Changing a minibinder against SsrA-binding protein

Target, SsrA-binding protein: MGKKDKKNNTLAQNRKAYHDYFIEETFEAGIALVGTEVKSIRGGKANLKDSYASIRNGEVFVCNMHVSPYEQGNIFNRDPLRERKLLLHKSQINTLLGYTAQQGYTLIPLSLYLKNGRVKVALGVAKGKKNYDKRDAIAAKAAKRDIDRQMKERMRY

Starting binder: SDEARVKKHMRNAGLAMQYLAEFGDEDPVKVVMEYYKQAMFNLLVAIYLAKKLAKKDPKYKRIRRNLIRTYLEVERQFEEYKRRQ

Structure prediction before any mutation:
């Protein structure tokens, strides 16, 4: 088993997001970039730490993602922290809206990678680690009890 | 719906297990412990719901059996991980 079973060219990864949250779903999104930003990102100069996504007027934006200036970009470089629009299907945006309407969900960019020469974002639906549904806790206890009983019966002679 | 809940919990378990496969040997013990517990919790809820659904749809008997096998393997890995710490 390798550390990367997926065939993609990872350009940035948000390890801290996994420490702060559980990820409940991931979406592949395009991202609107200018040429100087594409060059910086391909050079490994994007930072996803503490970034997040927000939905405004039916569009999804990545916020607080830092893209270092491209040295040969001169006057064409943009603000390193400018917000960037994510390119998602309408059905995906509607699903994300449903999540953000629920308590405890945050949208977090997990990684940047290359796919067919284009920069893609793995957008995560992140949930704080302390909360759980009371029904789920009861269900888990009941299932655990059943499994433990079955294991004890199989061990008896 | 209970069918939608099974899918959700299976997905959550899968994502936690994917994290463990990728980062389980590298990340802080506290974080890795949380992901083992997350995977097992979601599998247990899915197992419970599959039992309930199997009363009406026999395919959930096989789904439940497979989930139990997965749960037991994750539990074994968790115990091994704890011993190594």
């Amino acid at each position: 088993m390798g550390k990367k079973d997926k065939k993609n060219n990872t350009l940035a990864q948000n390890r801290k997001a996994y420490h702060d949250y559980f990820i409940e779903e991931t979406f592949e999104a395009g991202i609107a970039l200018v040429g100087t930003e594409v060059k910086s990102i391909r050079g490994g100069k994007a930072n996803l730490k503490d970034s997040y996504a927000s939905i405004r007027n039916g569009e999804v934006f990545v916020c607080n993602m830092h893209v270092s200036p491209y040295e040969q970009g001169n006057i064409f470089n943009r603000d390193p922290l400018r917000e960037r629009k994510l390119l998602l299907h309408k059905s995906q945006i509607n699903t994300l809206l449903g999540y953000t309407a629920q308590q405890g969900y945050t949208l977090i960019p997990l990684s940047l990678y290359l796919k067919n020469g284009r920069v893609k974002v793995a957008l995560g639906v992140a949930k704080g680690k302390k909360n759980y549904d009371k029904r789920d806790a009861i269900a888990a206890k009941a299932a655990k009890r059943d499994i433990d009983r079955q294991m004890k019966e199989r061990m008896r002679y | 719906s209970d069918e939608a809940r099974v899918k959700k919990h299976m997905r959550n378990a899968g994502l936690a297990m994917q994290y463990l496969a990728e980062f389980g040997d590298e990340d802080p013990v506290k974080v890795v412990m949380e992901y083992y517990k997350q995977a097992m919790f979601n599998l247990l809820v899915a197992i419970y719901l599959a039992k309930k659904l199997a009363k009406k749809d026999p395919k959930y008997k096989r789904i439940r059996r497979n989930l139990i096998r997965t749960y037991l393997e994750v539990e074994r890995q968790f115990e091994e991980y704890k011993r190594r710490q």

All structures and all effects on binding described here are computed rather than measured.

1. Q: Binder E22 grazes target K3 and Q13, while Y71 rests on target I147. What does E22Y+Y71V do?

A: Predicted affinity decreases sharply, and no reliable binding arrangement emerges. Valine may be too short to cover I147, but the two changes cannot be judged separately.

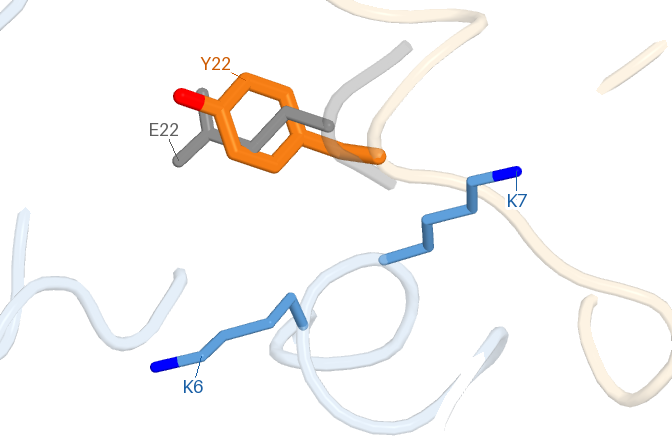
E22Y near target K6 and K7, parent overlaid, with the old side chain gray, the new one orange and target residues blue. The close-ups each come from a single predicted structure, whose polar contacts are dashed; some don't hold up in repeat predictions, and the text doesn't count them.

2. Q: Binder Y35 hydrogen-bonds to the target backbone at Y18 and Y21 and lies against Y18, F22 and K129. Binder L72 skims target I147 and M151. How does Y35W+L72F fare?

A: It is computed to be strongly unfavorable. F72 settles against I147 and M151, but W35 sits on target R15 and Y18 without either hydrogen bond. Losing the tyrosine hydroxyl may outweigh the added nonpolar contact.

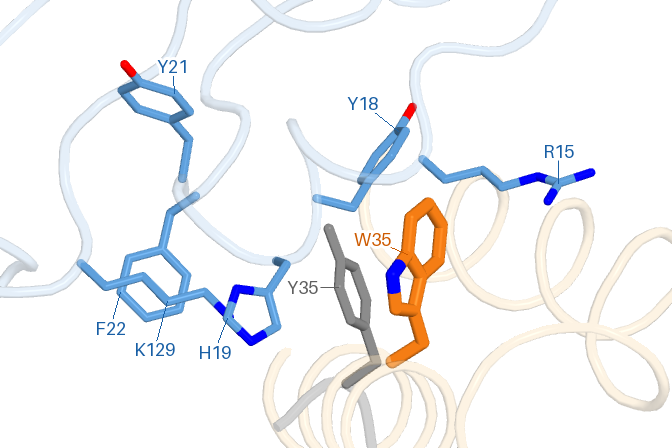
Y35W among target R15, Y18, Y21 and F22.

3. Q: Binder Y35 bonds to the target backbone, whereas M40 has no consistent target partner. What about Y35W+M40K?

A: Predicted affinity is much lower. W35 touches target F22 and K129 but forms neither backbone bond, and K40 finds no partner. The missing bonds are again a plausible cause, although the new charge could contribute.

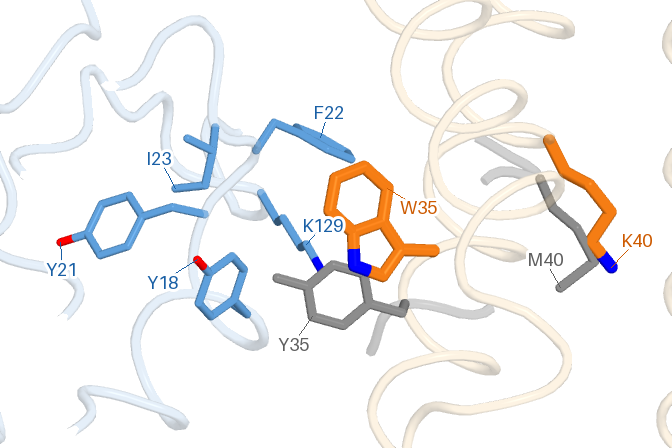
Y35W+M40K with target Y18, Y21, F22 and K129.

4. Q: Binder E22 only brushes target K3 and Q13. Does shortening it with E22D matter?

A: Predicted affinity is essentially unchanged, so the starting binder remains the parent. D22 forms a salt bridge with K3, but an ion pair near a probably mobile chain end may be worth little.

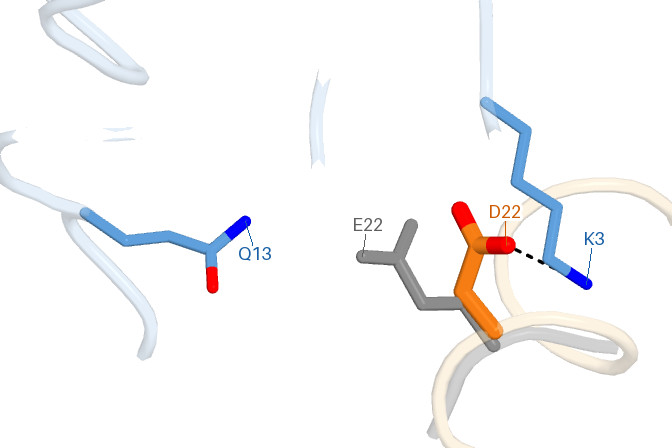
E22D beside target K3 and Q13.

5. Q: Binder Q38 leans on target F22. What follows from Q38A?

A: The change is expected to reduce affinity greatly. The binder moves, bringing A38 against target Q102 and taking binder R11 away from target E24. A methyl group probably covers too little of F22 to hold the original arrangement.

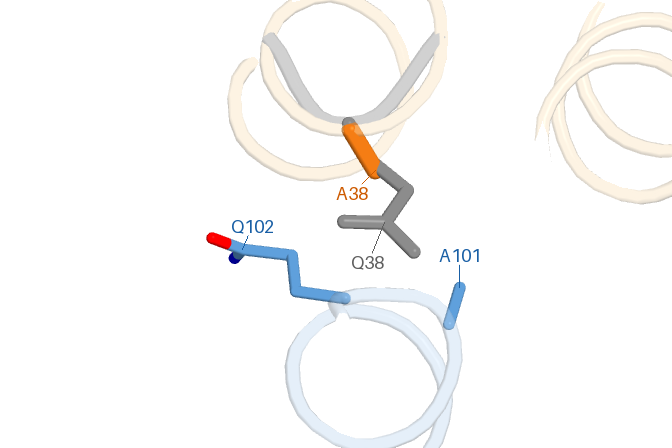
Q38A near target A101 and Q102, parent overlaid.

6. Q: Binder loop residue D27 forms a salt bridge with target R15 and a hydrogen bond with H19. What happens with D27N?

A: Predicted affinity decreases steeply. The binder shifts, leaving N27 loosely beside target N94 and T95. Asparagine is about the size of aspartate, so the negative charge facing R15 is probably what matters.

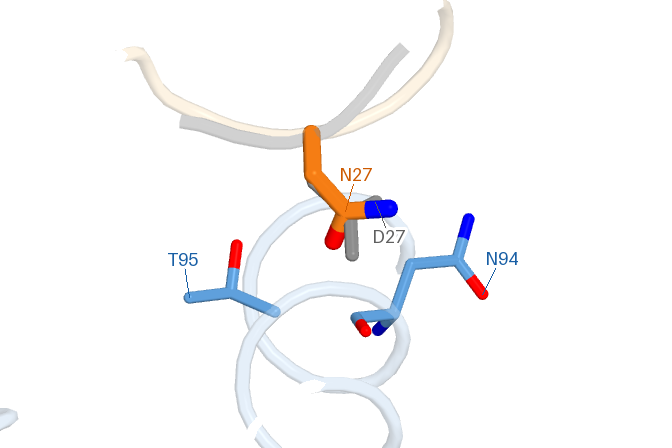
D27N near target N94 and T95, parent overlaid.

7. Q: Binder Q38, on the second helix, meets the ring of target F22. How does Q38F compare?

A: Predicted affinity increases, and this design becomes the parent. F38 keeps the F22 contact, while binder L15, F23 and P28 gain contacts with target E25, Q13 and H19, respectively. An aromatic ring likely suits F22 better than a flexible amide.

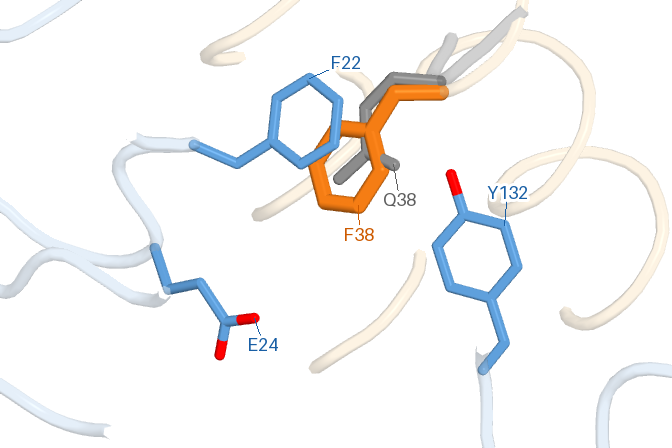
Q38F with target F22, E24 and Y132.

8. Q: Binder F41 lies across D136, A137 and A140 on a target helix. What does F41M bring?

A: It is expected to enhance affinity and is carried forward. M41 retains only the A137 contact, and binder H9 loses its hydrogen bond to target D136. The contacts do not explain the gain, though a bulky ring may fit awkwardly here.

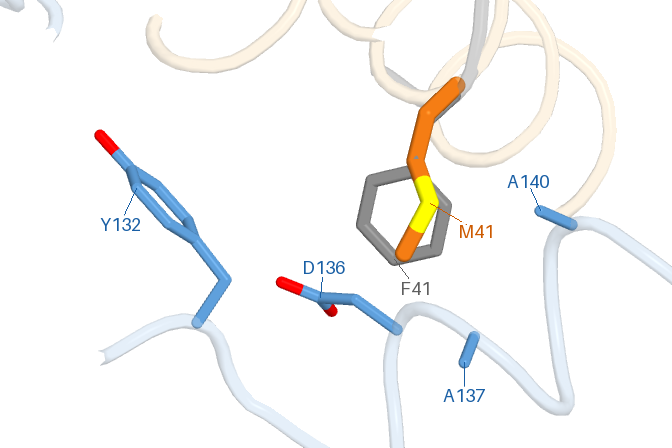
F41M facing target D136, A137 and A140.

9. Q: Binder V31 touches target H19, and Y48 covers target A139 and A142. What is the effect of V31S+Y48F?

A: Predicted affinity holds level, and the parent stays. Both new residues keep the same partners, suggesting that the two alanines need no hydroxyl on the ring covering them.

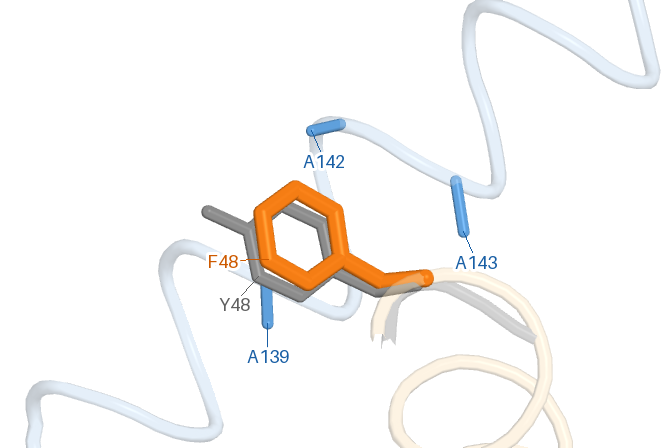
Y48F over target A139, A142 and A143.

10. Q: Binder F38 contacts target F22, and M41 contacts target A137. Where does F38H+M41K lead?

A: Predicted affinity is higher, and both changes are kept. H38 holds a ring against F22, K41 only skims target A140, and binder F23 and Y35 pick up contacts with target Y18 and K129. Lysine may suit the vicinity of acidic target D136, but no salt bridge appears and neither change can be credited alone.

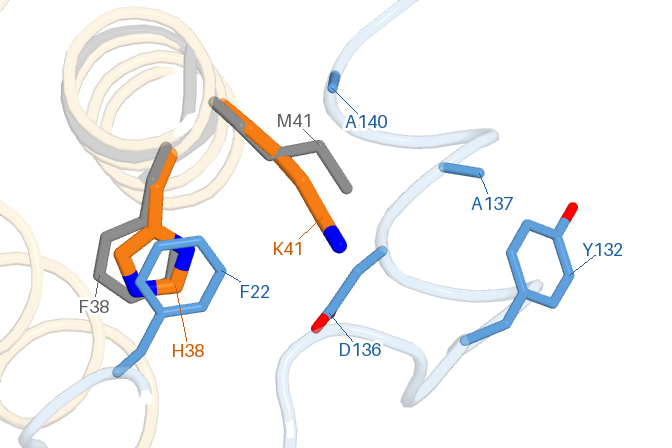
F38H+M41K with target F22, D136, A137 and A140.

11. Q: Binder F23, on the first helix, rests against target R15 and Y18. What comes of F23D?

A: The change is computed to be unfavorable. D23 scarcely reaches target K3, Q13 and R15, and binder D27 loses its bridge to R15. This patch seems to prefer a broad nonpolar surface to another acid.

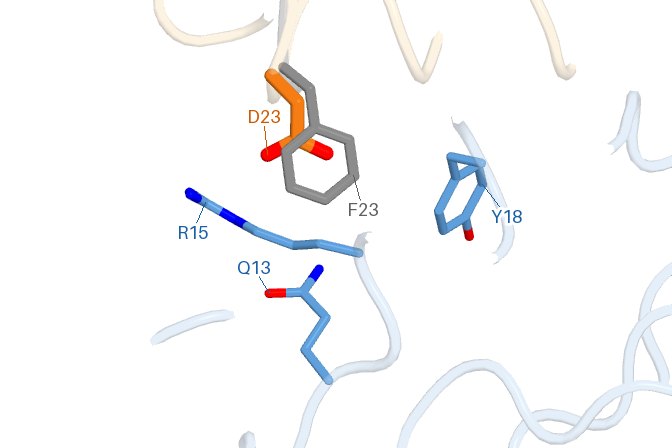
F23D beside target Q13, R15 and Y18.

12. Q: Binder Y35 and H38 both touch target F22, with Y35 also bonding to the target backbone. How does Y35W+H38N turn out?

A: Predicted affinity is far lower, and the binder cannot be placed with confidence. Replacing one ring while removing its neighbor may unsettle their shared hold on F22.

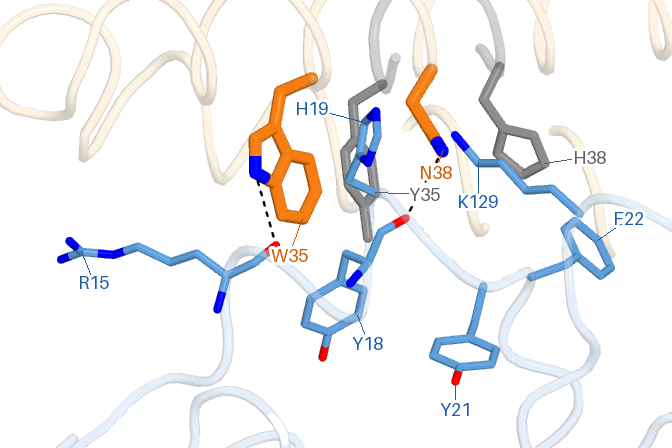
Y35W+H38N with target Y18, Y21, F22 and K129.

13. Q: Binder A21 hydrogen-bonds through its backbone to target K3, and H38 sits on target F22. What does A21Y+H38Y do?

A: It is computed to be about neutral and is not kept. Binder Y21 engages target K3, K4 and D5, and Y38 stays on F22, but binder D27 lets go of target H19. The gains and losses may cancel.

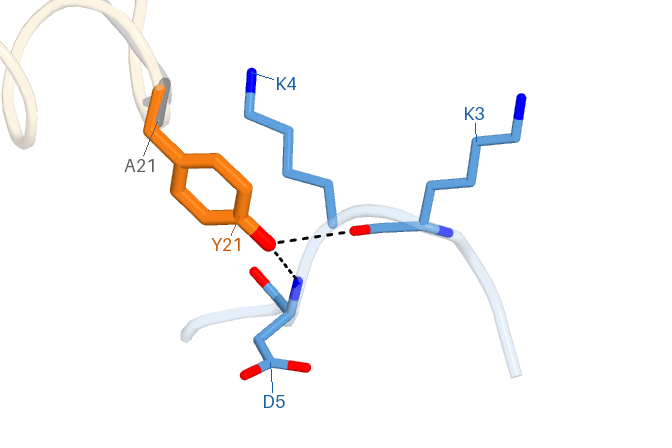
A21Y alongside target K3, K4 and D5.

14. Q: The backbone of binder E22 now bonds to target K3, and Y35 bonds to the backbone of target Y18 and Y21. What results from E22Q+Y35W?

A: Predicted affinity increases slightly, giving a new parent. Q22 grazes target K6 and Q13, while W35 keeps the Y18 backbone bond and nestles against target Y18, F22 and I23. Unlike earlier tryptophan designs, this one has H38, which may help seat the larger ring, although E22Q could also account for the gain.

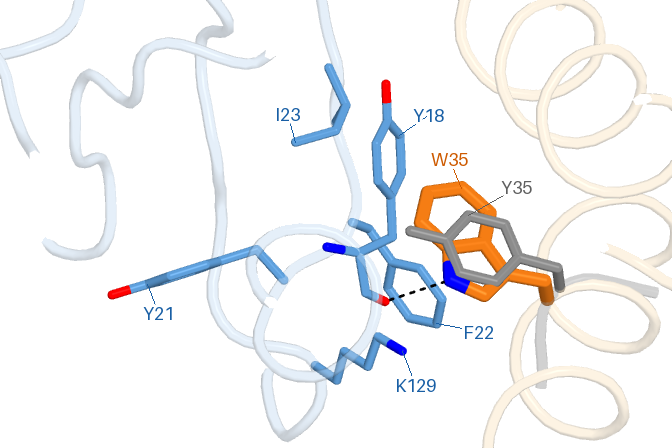
Y35W among target Y18, Y21, F22 and I23.

15. Q: Binder L72, on the third helix, hardly reaches target I147 and M151. What about L72F alone?

A: Predicted affinity barely moves, and the parent keeps leucine. F72 contacts both residues, apparently to little benefit. This hints that Y35W caused the loss in design 2, though the parents differ.

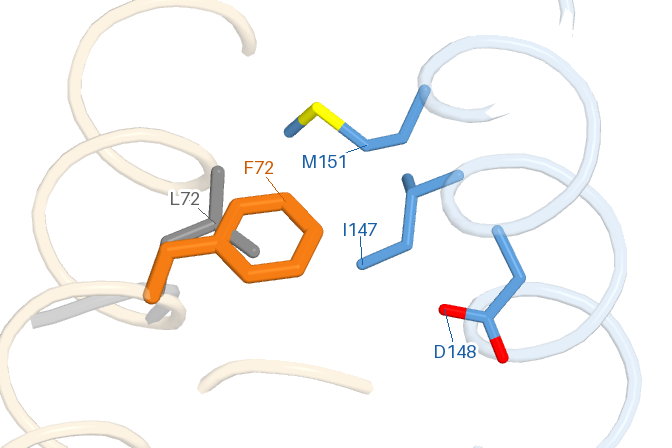
L72F near target I147, D148 and M151.

16. Q: Binder W35 covers target Y18, F22 and I23, and H38 shares F22. How does W35N+H38A fare?

A: The pair is expected to reduce affinity severely. The binder relocates, with N35 near target N94 and G98 and A38 on target Q102. As in design 5, too little side chain probably remains to grip F22.

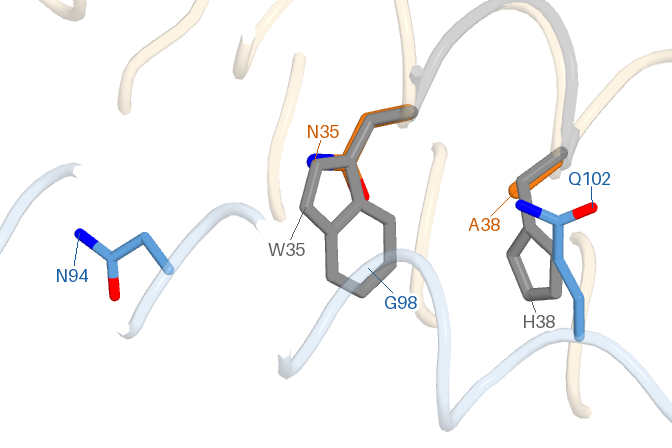
W35N+H38A near target N94, G98 and Q102, parent overlaid.

17. Q: Binder W35 offers both a ring surface and a hydrogen bond to the backbone of target Y18. What happens with W35Q?

A: Predicted affinity decreases. Q35 touches only target F22, and binder F23 and D27 lose contacts with target Y18 and H19. Glutamine can donate hydrogen bonds, but it likely lacks the shape to fill this site.

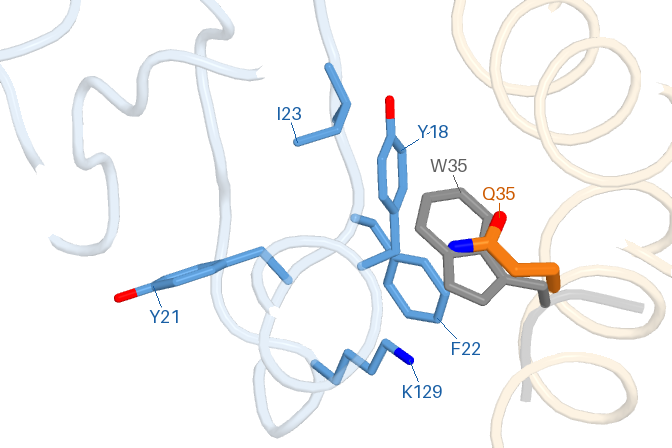
W35Q with target Y18, F22 and I23.

18. Q: Binder N12 lies against target E24, and H38 against target F22. What is the effect of N12K+H38V?

A: It is computed to be highly unfavorable. K12 gains a salt bridge with E24 and V38 still touches F22, but binder L15 loses target E24, and binder F23 loses target R15 and Y18. Either the longer lysine or the branched valine, a weak helix former, could disturb this packing.

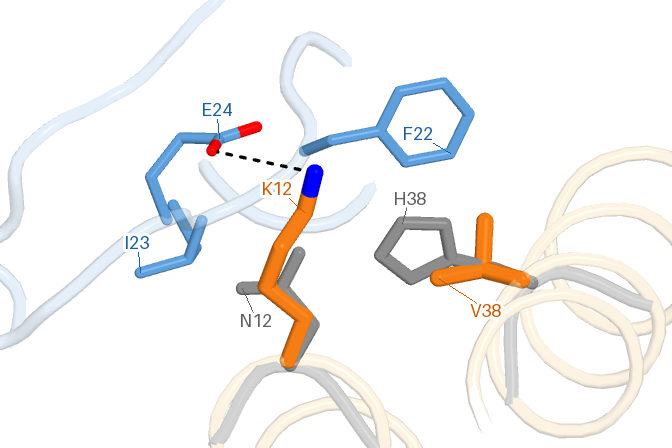
N12K+H38V facing target F22, I23 and E24.

The best overall is design 14, which carries E22Q+Y35W+Q38H+F41K and has a far higher predicted affinity than the start.

Final binder: SDEARVKKHMRNAGLAMQYLAQFGDEDPVKVVMEWYKHAMKNLLVAIYLAKKLAKKDPKYKRIRRNLIRTYLEVERQFEEYKRRQ

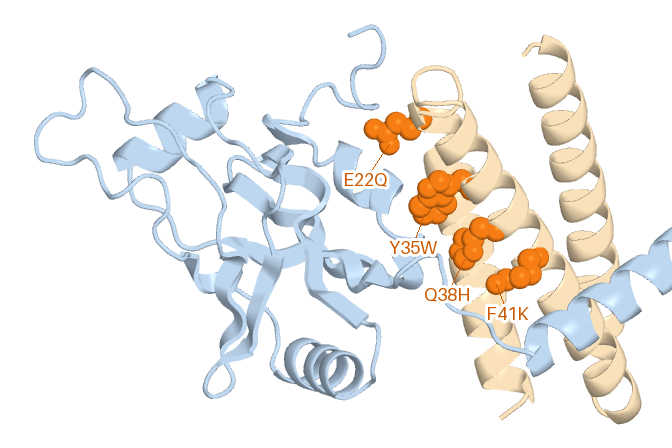
The final complex, with the target pale blue, the binder pale orange and side chains that differ from the start as orange spheres.

What does this target want from a binder? The predictions favor rings at binder positions 35 and 38, around target Y18 and F22. Position 35 suits an aromatic residue that also bonds to the target backbone: tyrosine, or tryptophan in the company of Q22 and H38. Position 38 accepts phenylalanine, histidine or tyrosine. Nearby, the predictions favor a ring at binder position 23 and an acid at 27, both facing target R15.

Along the target helix from D136 to I147, the modelled binder supplies largely nonpolar cover through L44, V45, I47, Y48, I68 and Y71, and designs with flexible methionine or lysine at 41 are favored over those with phenylalanine. The predictions argue against small side chains at 38, non-aromatic ones at 35, an acid at 23 and loss of the charge at 27. Extra contacts at the target's N-terminus or around its M151 bring little computed benefit.